Client: The target is 3-oxoacyl-[acyl-carrier protein] reductase from Gammaproteobacteria: MEGKKILITGAGSGLGKALSLWLSKLRADLYLLSQSKQKLEDLQAELKSPTKIYAIDFSDETALDQVLLQLLETNFIPDVIIHCAGGGFKMHDPLLARQEFCKLVDINLLSGVQINNKLIPKMVDRQSGVIIHVGSTADSAAHGSVAYNTAKAALAAYVRSLGKALAASGVVVTGISPGSFIAEGNNMFRFKNDKPVEFENYVAALPSKRMIDVAEFFSIVEALCNQKTPLLSGCMVPLDAGEGMGYTA

The starting design is a 70-residue minibinder: SDELYGMVQMLKKLLQENPGENVPIRREMYEWFKKEYEEELKEEGDEPKAKFVKLLAEVNALLAEQEAAQ

The two are predicted to dock like this:
Amino acid sequence: MEGKKILITGAGSGLGKALSLWLSKLRADLYLLSQSKQKLEDLQAELKSPTKIYAIDFSDETALDQVLLQLLETNFIPDVIIHCAGGGFKMHDPLLARQEFCKLVDINLLSGVQINNKLIPKMVDRQSGVIIHVGSTADSAAHGSVAYNTAKAALAAYVRSLGKALAASGVVVTGISPGSFIAEGNNMFRFKNDKPVEFENYVAALPSKRMIDVAEFFSIVEALCNQKTPLLSGCMVPLDAGEGMGYTA
Amino acid sequence: SDELYGMVQMLKKLLQENPGENVPIRREMYEWFKKEYEEELKEEGDEPKAKFVKLLAEVNALLAEQEAAQ
Repeated sequence: MEGKKILITGAGSGLGKALSLWLSKLRADLYLLSQSKQKLEDLQAELKSPTKIYAIDFSDETALDQVLLQLLETNFIPDVIIHCAGGGFKMHDPLLARQEFCKLVDINLLSGVQINNKLIPKMVDRQSGVIIHVGSTADSAAHGSVAYNTAKAALAAYVRSLGKALAASGVVVTGISPGSFIAEGNNMFRFKNDKPVEFENYVAALPSKRMIDVAEFFSIVEALCNQKTPLLSGCMVPLDAGEGMGYTA
Repeated sequence: SDELYGMVQMLKKLLQENPGENVPIRREMYEWFKKEYEEELKEEGDEPKAKFVKLLAEVNALLAEQEAAQ
């Protein structure tokens, strides 16, 4: 991983933050995009490898385009892009207004499309690179809200179609679909600390009978980052400890 | 609160699939989830979301029914 140029979206929290911390210890060159400038600055202060940060609203097409143009002017070509940006499923109304629905699609799908459209052509010219999209178990089963399930299913279809289209190019497009996990500062972490008996009761209902730590993703993500074959092109790989109910093949 | 919404949905599933089991513990889960959601709204200056409020009400009703049956 040393010296690899890795662009990570959604780096300010959750899986994206955990991956940034871990990849920095492996001495990767990091390019971190997230909405909160303060969270990115706090994260950068903890990182030990070369890092650039870009605070942007992923629903703002113009602001994102300006960041991508700045990167291209420096002849930047990433080795890996990890798309962790997502969320916004606070919009739970099954009859969500069109504009709010579009914002969910912008954040969870179209921002990633915009980034890929600008950067993938350079990776194809080099005939090497890896694109990893972080999805959700909602990409294959309707267990979230209507708008969230729709956005995540669209992401899975995009990964499948793009991975197929680029399979001969030397660029591998793969997705991962996480289930429940515990990471410092997330709701599950606070639940365990504040209510350990209730947490254990909750965990007893999980297929694995335990909570997955975010660090358990790292070896799999490393293997995906080092892909040399199109074997997983277009695949959404469930990383959910058996929580998912859908078929992903 | 995407995470909290999923956690409350899991509690709803537990109450429907295993009614009457661990009712006091599941009440404490509910109260913690509700408190966390209220604190997130306060910190972000957000208004409560109708569907989340509805889910919380549904789970509270299931708990109340199972508590009455104890």

What does the site look like?

Consultant: The binder's first two helices lie against a helical patch of the target, where hydrophobic M188, F191, Y202 and A205 are bordered by polar N187 and N201 and charged R190, D194, K195 and E198. Nearby target loops, carrying F89, K90 and H92, meet the binder's N-terminus and the region leading into helix 3. Target residues in this site are all numbered beyond the binder's 70. Every structure, gain, loss and neutral effect here is a computational estimate, not a measurement.

Client: How does L14M, in binder helix 1, fare?

Consultant: It is predicted to be advantageous and becomes the baseline, the best design so far, on which further edits are made. L14 touches only target A205, whereas methionine also reaches N201 and Y202. Its longer, flexible chain probably fits this edge of the patch better. Meanwhile, binder M10 gains contact with A205, and binder N22 loses N201.

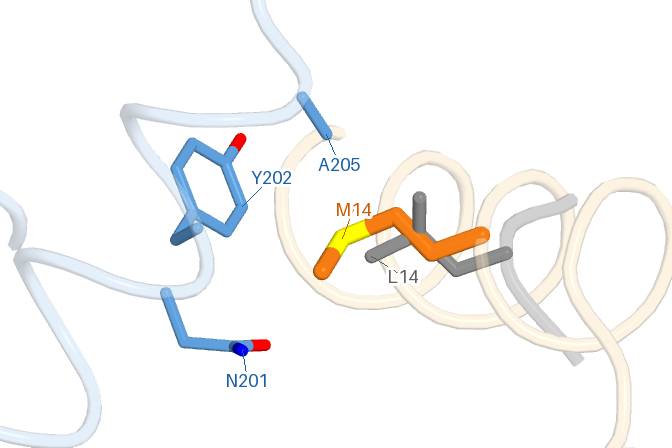
L14M beside N201, Y202 and A205, with the old side chain gray, the new one orange and target residues blue. Throughout, dashed lines are the polar contacts of just the one model drawn; the discussion ignores those that don't recur across predictions.

Client: What about D2F, in the binder's N-terminal loop?

Consultant: That design scores about level with the baseline, which stays. Aspartate and phenylalanine both rest against target F89, so an aromatic partner seems to add little. A new hydrogen bond from binder K51 to the backbone of target G144 brings no evident gain.

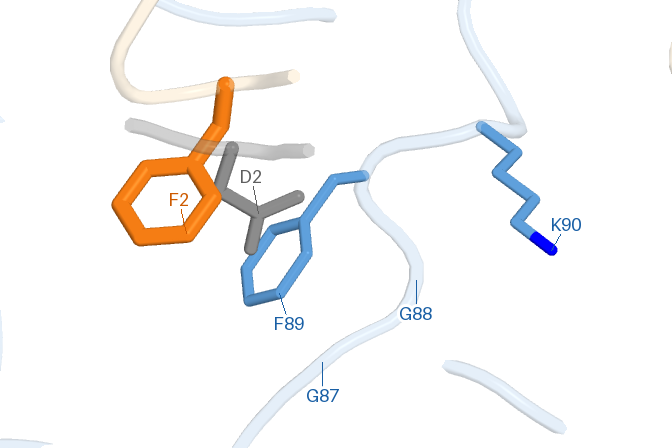
D2F with target G87, G88, F89 and K90.

Client: And Y5F, in helix 1?

Consultant: The edit is predicted to be tolerated, but is not carried forward. Either ring lies against target H92, suggesting that the tyrosine hydroxyl is dispensable.

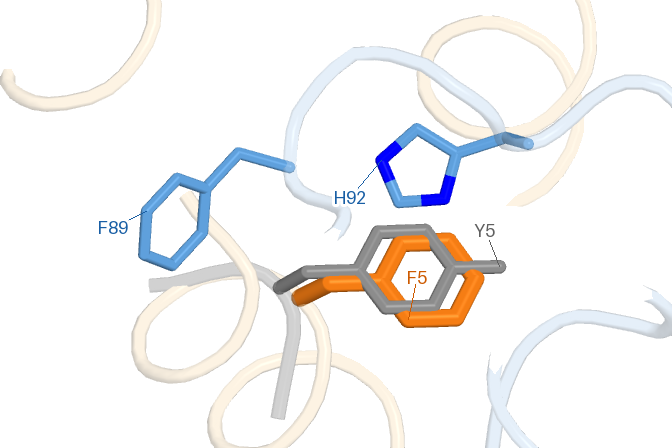
Y5F near target F89 and H92.

Client: What happens with E36K, in helix 2?

Consultant: It scores far below the baseline. E36 forms a salt bridge with target R190, though it also sits near the like charge of D194. With lysine, the binder cannot be placed reliably. Repulsion from R190 is a plausible cause.

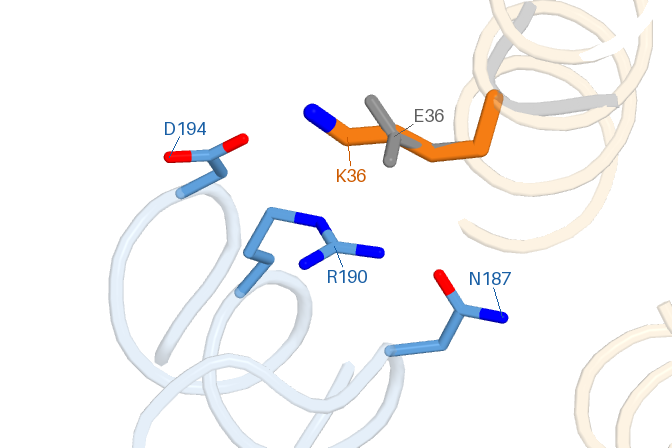
E36K laid onto the earlier design's pose, with target N187, R190 and D194.

Client: How about M29E, in the same helix?

Consultant: This is predicted to be severely damaging. M29 nestles among target F191, E198, N201 and Y202, and the variant has no dependable binding arrangement. Glutamate would likely bury a charge against aromatic rings, close to the already negative E198.

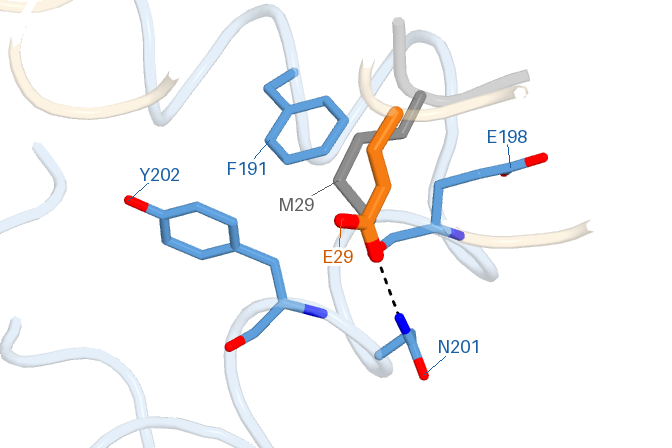
M29E among target F191, E198, N201 and Y202.

Client: What does M7W do in helix 1?

Consultant: The design scores far below the baseline. M7 fits against target N187, M188, F191 and Y202, at the heart of the patch. Tryptophan leaves the binder's position uncertain, perhaps because its rigid double ring is too large for that space.

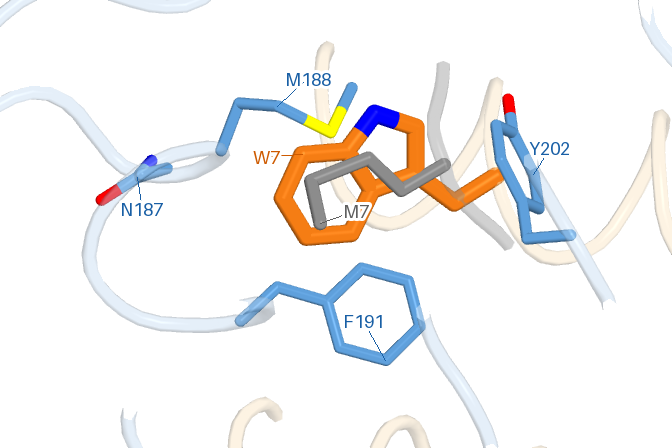
M7W with target N187, M188, F191 and Y202.

Client: And Y5E in helix 1 together with E44R in helix 2?

Consultant: The pair is predicted to be highly damaging. In the baseline, Y5 leans on target H92 and E44 makes a salt bridge with target K90; the variant yields no trustworthy complex. Losing the ring or setting a positive charge near K90 could each hurt, and this design cannot separate them.

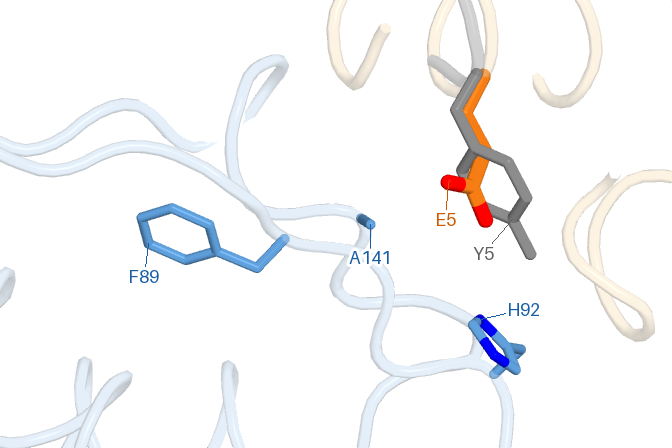
Y5E near target F89, H92 and A141.

Client: What about M7L, back in helix 1?

Consultant: Leucine also scores far below the baseline. No convincing placement emerges to compare with methionine's contacts around target M188 and F191. Since both replacements are hydrophobic, this position seems to need methionine's slender, unbranched shape as well.

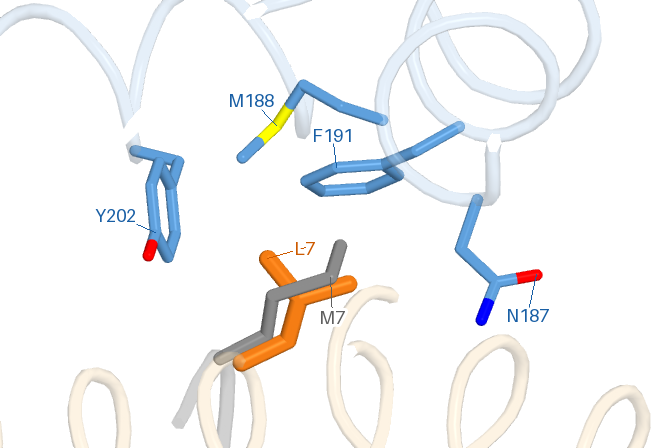
M7L with target N187, M188, F191 and Y202.

Client: How does I25V, in helix 2, compare?

Consultant: It is predicted to be tolerated, and the baseline keeps isoleucine. The shorter valine gives up target V197 but still meets E198 and N201, so the extra reach appears unimportant.

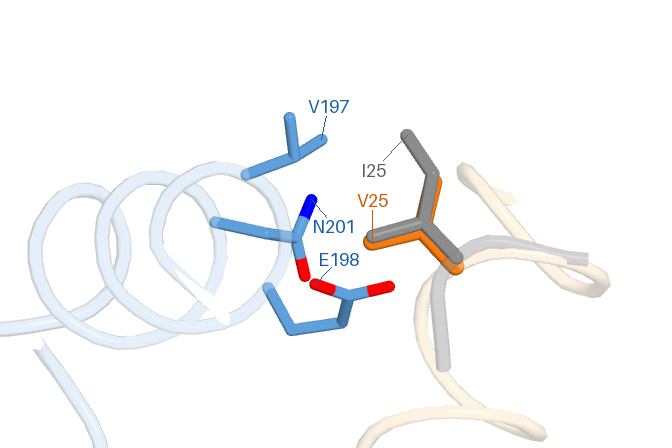
I25V beside target V197, E198 and N201.

Client: And E36A, in helix 2?

Consultant: It scores about the same as the baseline and is not kept. Alanine loses the salt bridge to target R190 and makes no lasting contact, while binder E3 gains a hydrogen bond to target N187. The bridge looks expendable, possibly because repulsion from D194 disappears with it. The trouble with E36K therefore probably comes from what lysine adds.

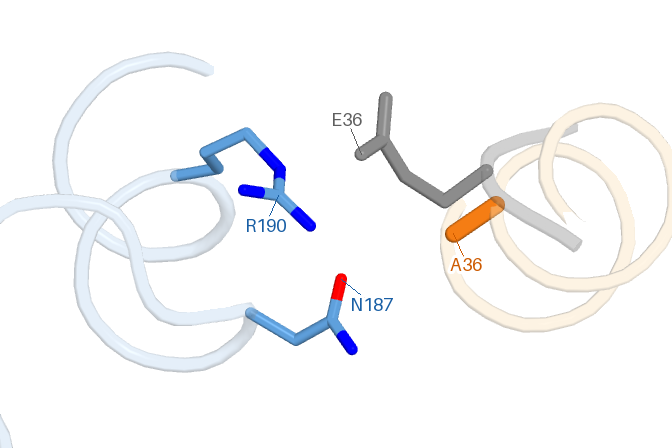
E36A with target N187 and R190.

Client: What about S1E at the N-terminus, combined with M29I in helix 2?

Consultant: Together they score above the baseline, and both are carried forward. S1 hydrogen-bonds to target N187, whereas E1 only grazes G87, G88 and Y148. I29 keeps methionine's partners, target F191, E198, N201 and Y202, and unlike glutamate it stays hydrophobic. Binder D2 also gains contact with H92, while I25 loses V197. These contacts do not clearly explain the gain, and neither edit can be credited alone.

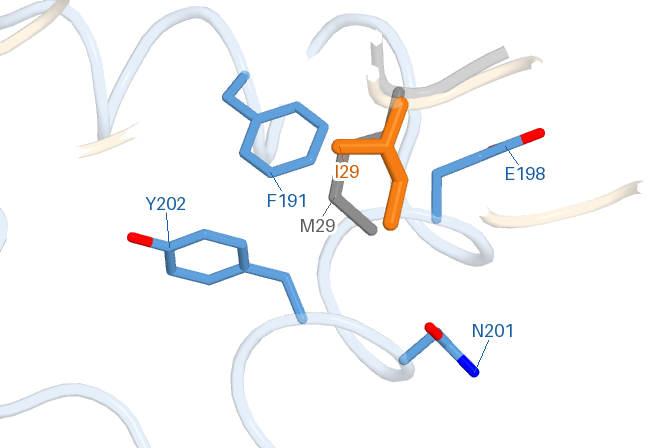
M29I among target F191, E198, N201 and Y202.

Client: How does Y5M, in helix 1, turn out?

Consultant: It is predicted to be strongly damaging. Methionine still touches target H92, but binder D2 loses that contact, and target K90 switches its salt bridge from binder E40 to D46. Given that phenylalanine is tolerated, a flat ring against H92 may be what matters, though the contacts alone do not settle it.

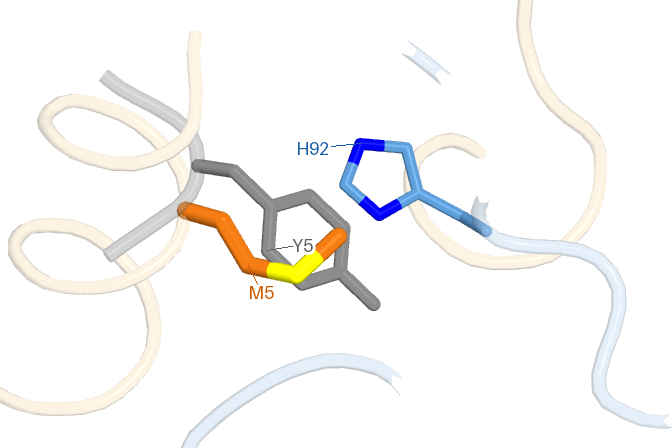
Y5M beside target H92.

Client: And E28L, in helix 2?

Consultant: That design scores far below the baseline. E28 forms a salt bridge with target K195 and lies against E198 despite their like charges. With leucine there is no reliable docked structure, which suggests that the pairing with K195 outweighs the repulsion.

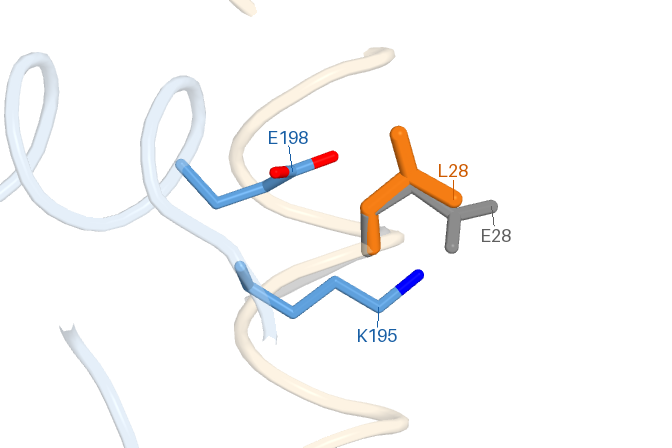
E28L laid onto the earlier design's pose, with target K195 and E198.

Client: What does K49D do, in the loop before helix 3?

Consultant: It is predicted to be highly advantageous and joins the baseline. K49 lies against target K90, another positive residue, while aspartate meets H92 instead. Binder E1 also gains contact with target G144. Removing a positive charge beside K90 and offering histidine a hydrogen-bond acceptor could both contribute.

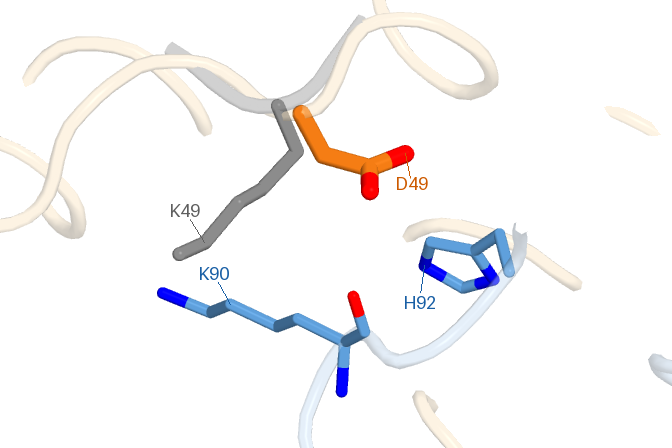
K49D with target K90 and H92.

Client: What about E36Y, in helix 2?

Consultant: Tyrosine scores far below the baseline. Here E36 has a hydrogen bond to target N187 and a salt bridge to R190. Y36 touches and hydrogen-bonds to both, but binder E40 loses its bond to N187. Since alanine is tolerated in an earlier baseline, the bulky ring disturbing this polar cluster is a likelier cause than the missing charge.

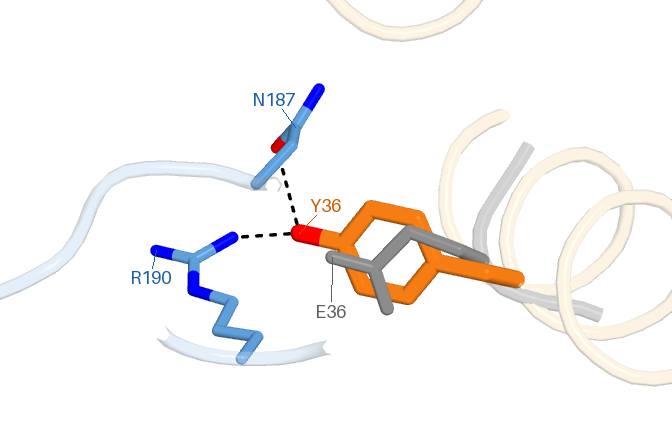
E36Y with target N187 and R190.

Client: And K51E, in helix 3?

Consultant: This design scores above the baseline and replaces it. K51 touches only target H92, while glutamate extends to D93 and P94. Binder E1 gains a hydrogen bond to H92 and loses its contact with G144. The broader fit along the loop apparently outweighs the like charge of D93 nearby.

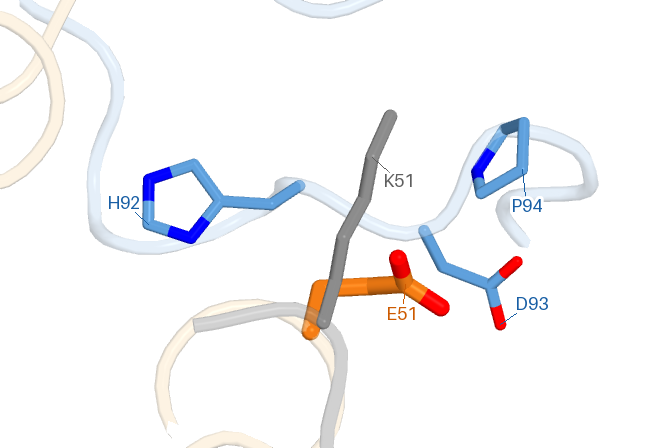
K51E beside target H92, D93 and P94.

Client: How does W32L, in helix 2, fare?

Consultant: The edit is predicted to be very damaging. W32 spreads across target R190, F191, D194 and K195 and hydrogen-bonds to D194. Leucine offers neither that broad surface nor the ring's hydrogen-bond donor, which may be why the variant cannot be positioned with confidence.

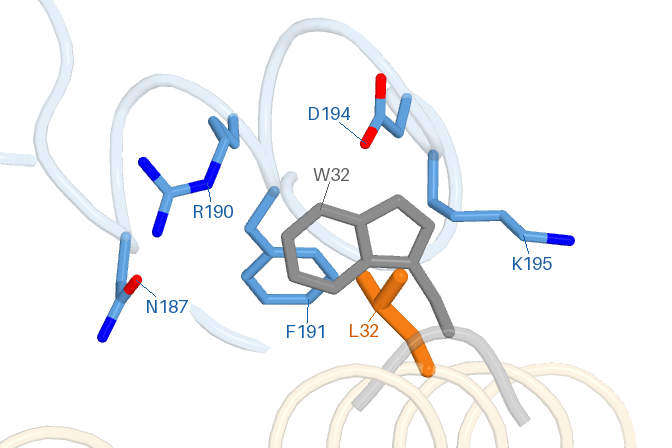
W32L with target N187, R190, F191, D194 and K195.

Client: Which design is best overall?

Consultant: The one carrying S1E, L14M, M29I, K49D and K51E, which scores far above the start and has a confidently predicted interface: EDELYGMVQMLKKMLQENPGENVPIRREIYEWFKKEYEEELKEEGDEPDAEFVKLLAEVNALLAEQEAAQ

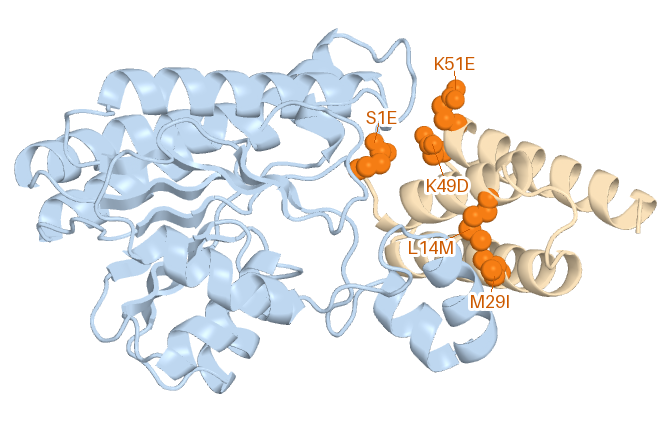
The whole final complex, target pale blue and binder pale orange, with side chains that differ from the start as orange spheres.

Client: So what does this target want from a binder?

Consultant: The predictions favor closely fitted hydrophobic side chains over target F191, Y202 and A205: methionine at binder positions 7 and 14, isoleucine or methionine at 29, and tryptophan at 32. At the rim they favor glutamate at 28, facing target K195. Along the target's K90 to P94 loop, they prefer an aromatic ring at binder position 5 and acidic residues over lysine at 49 and 51. In the final model, D49 hydrogen-bonds to target H92.

There is some latitude in the binder, with phenylalanine tolerated at 2, valine at 25 and alanine at 36. The predictions argue against bulk or branching at 7, a negative charge at 29, leucine at 28 or 32, lysine or tyrosine at 36, and losing the ring at 5.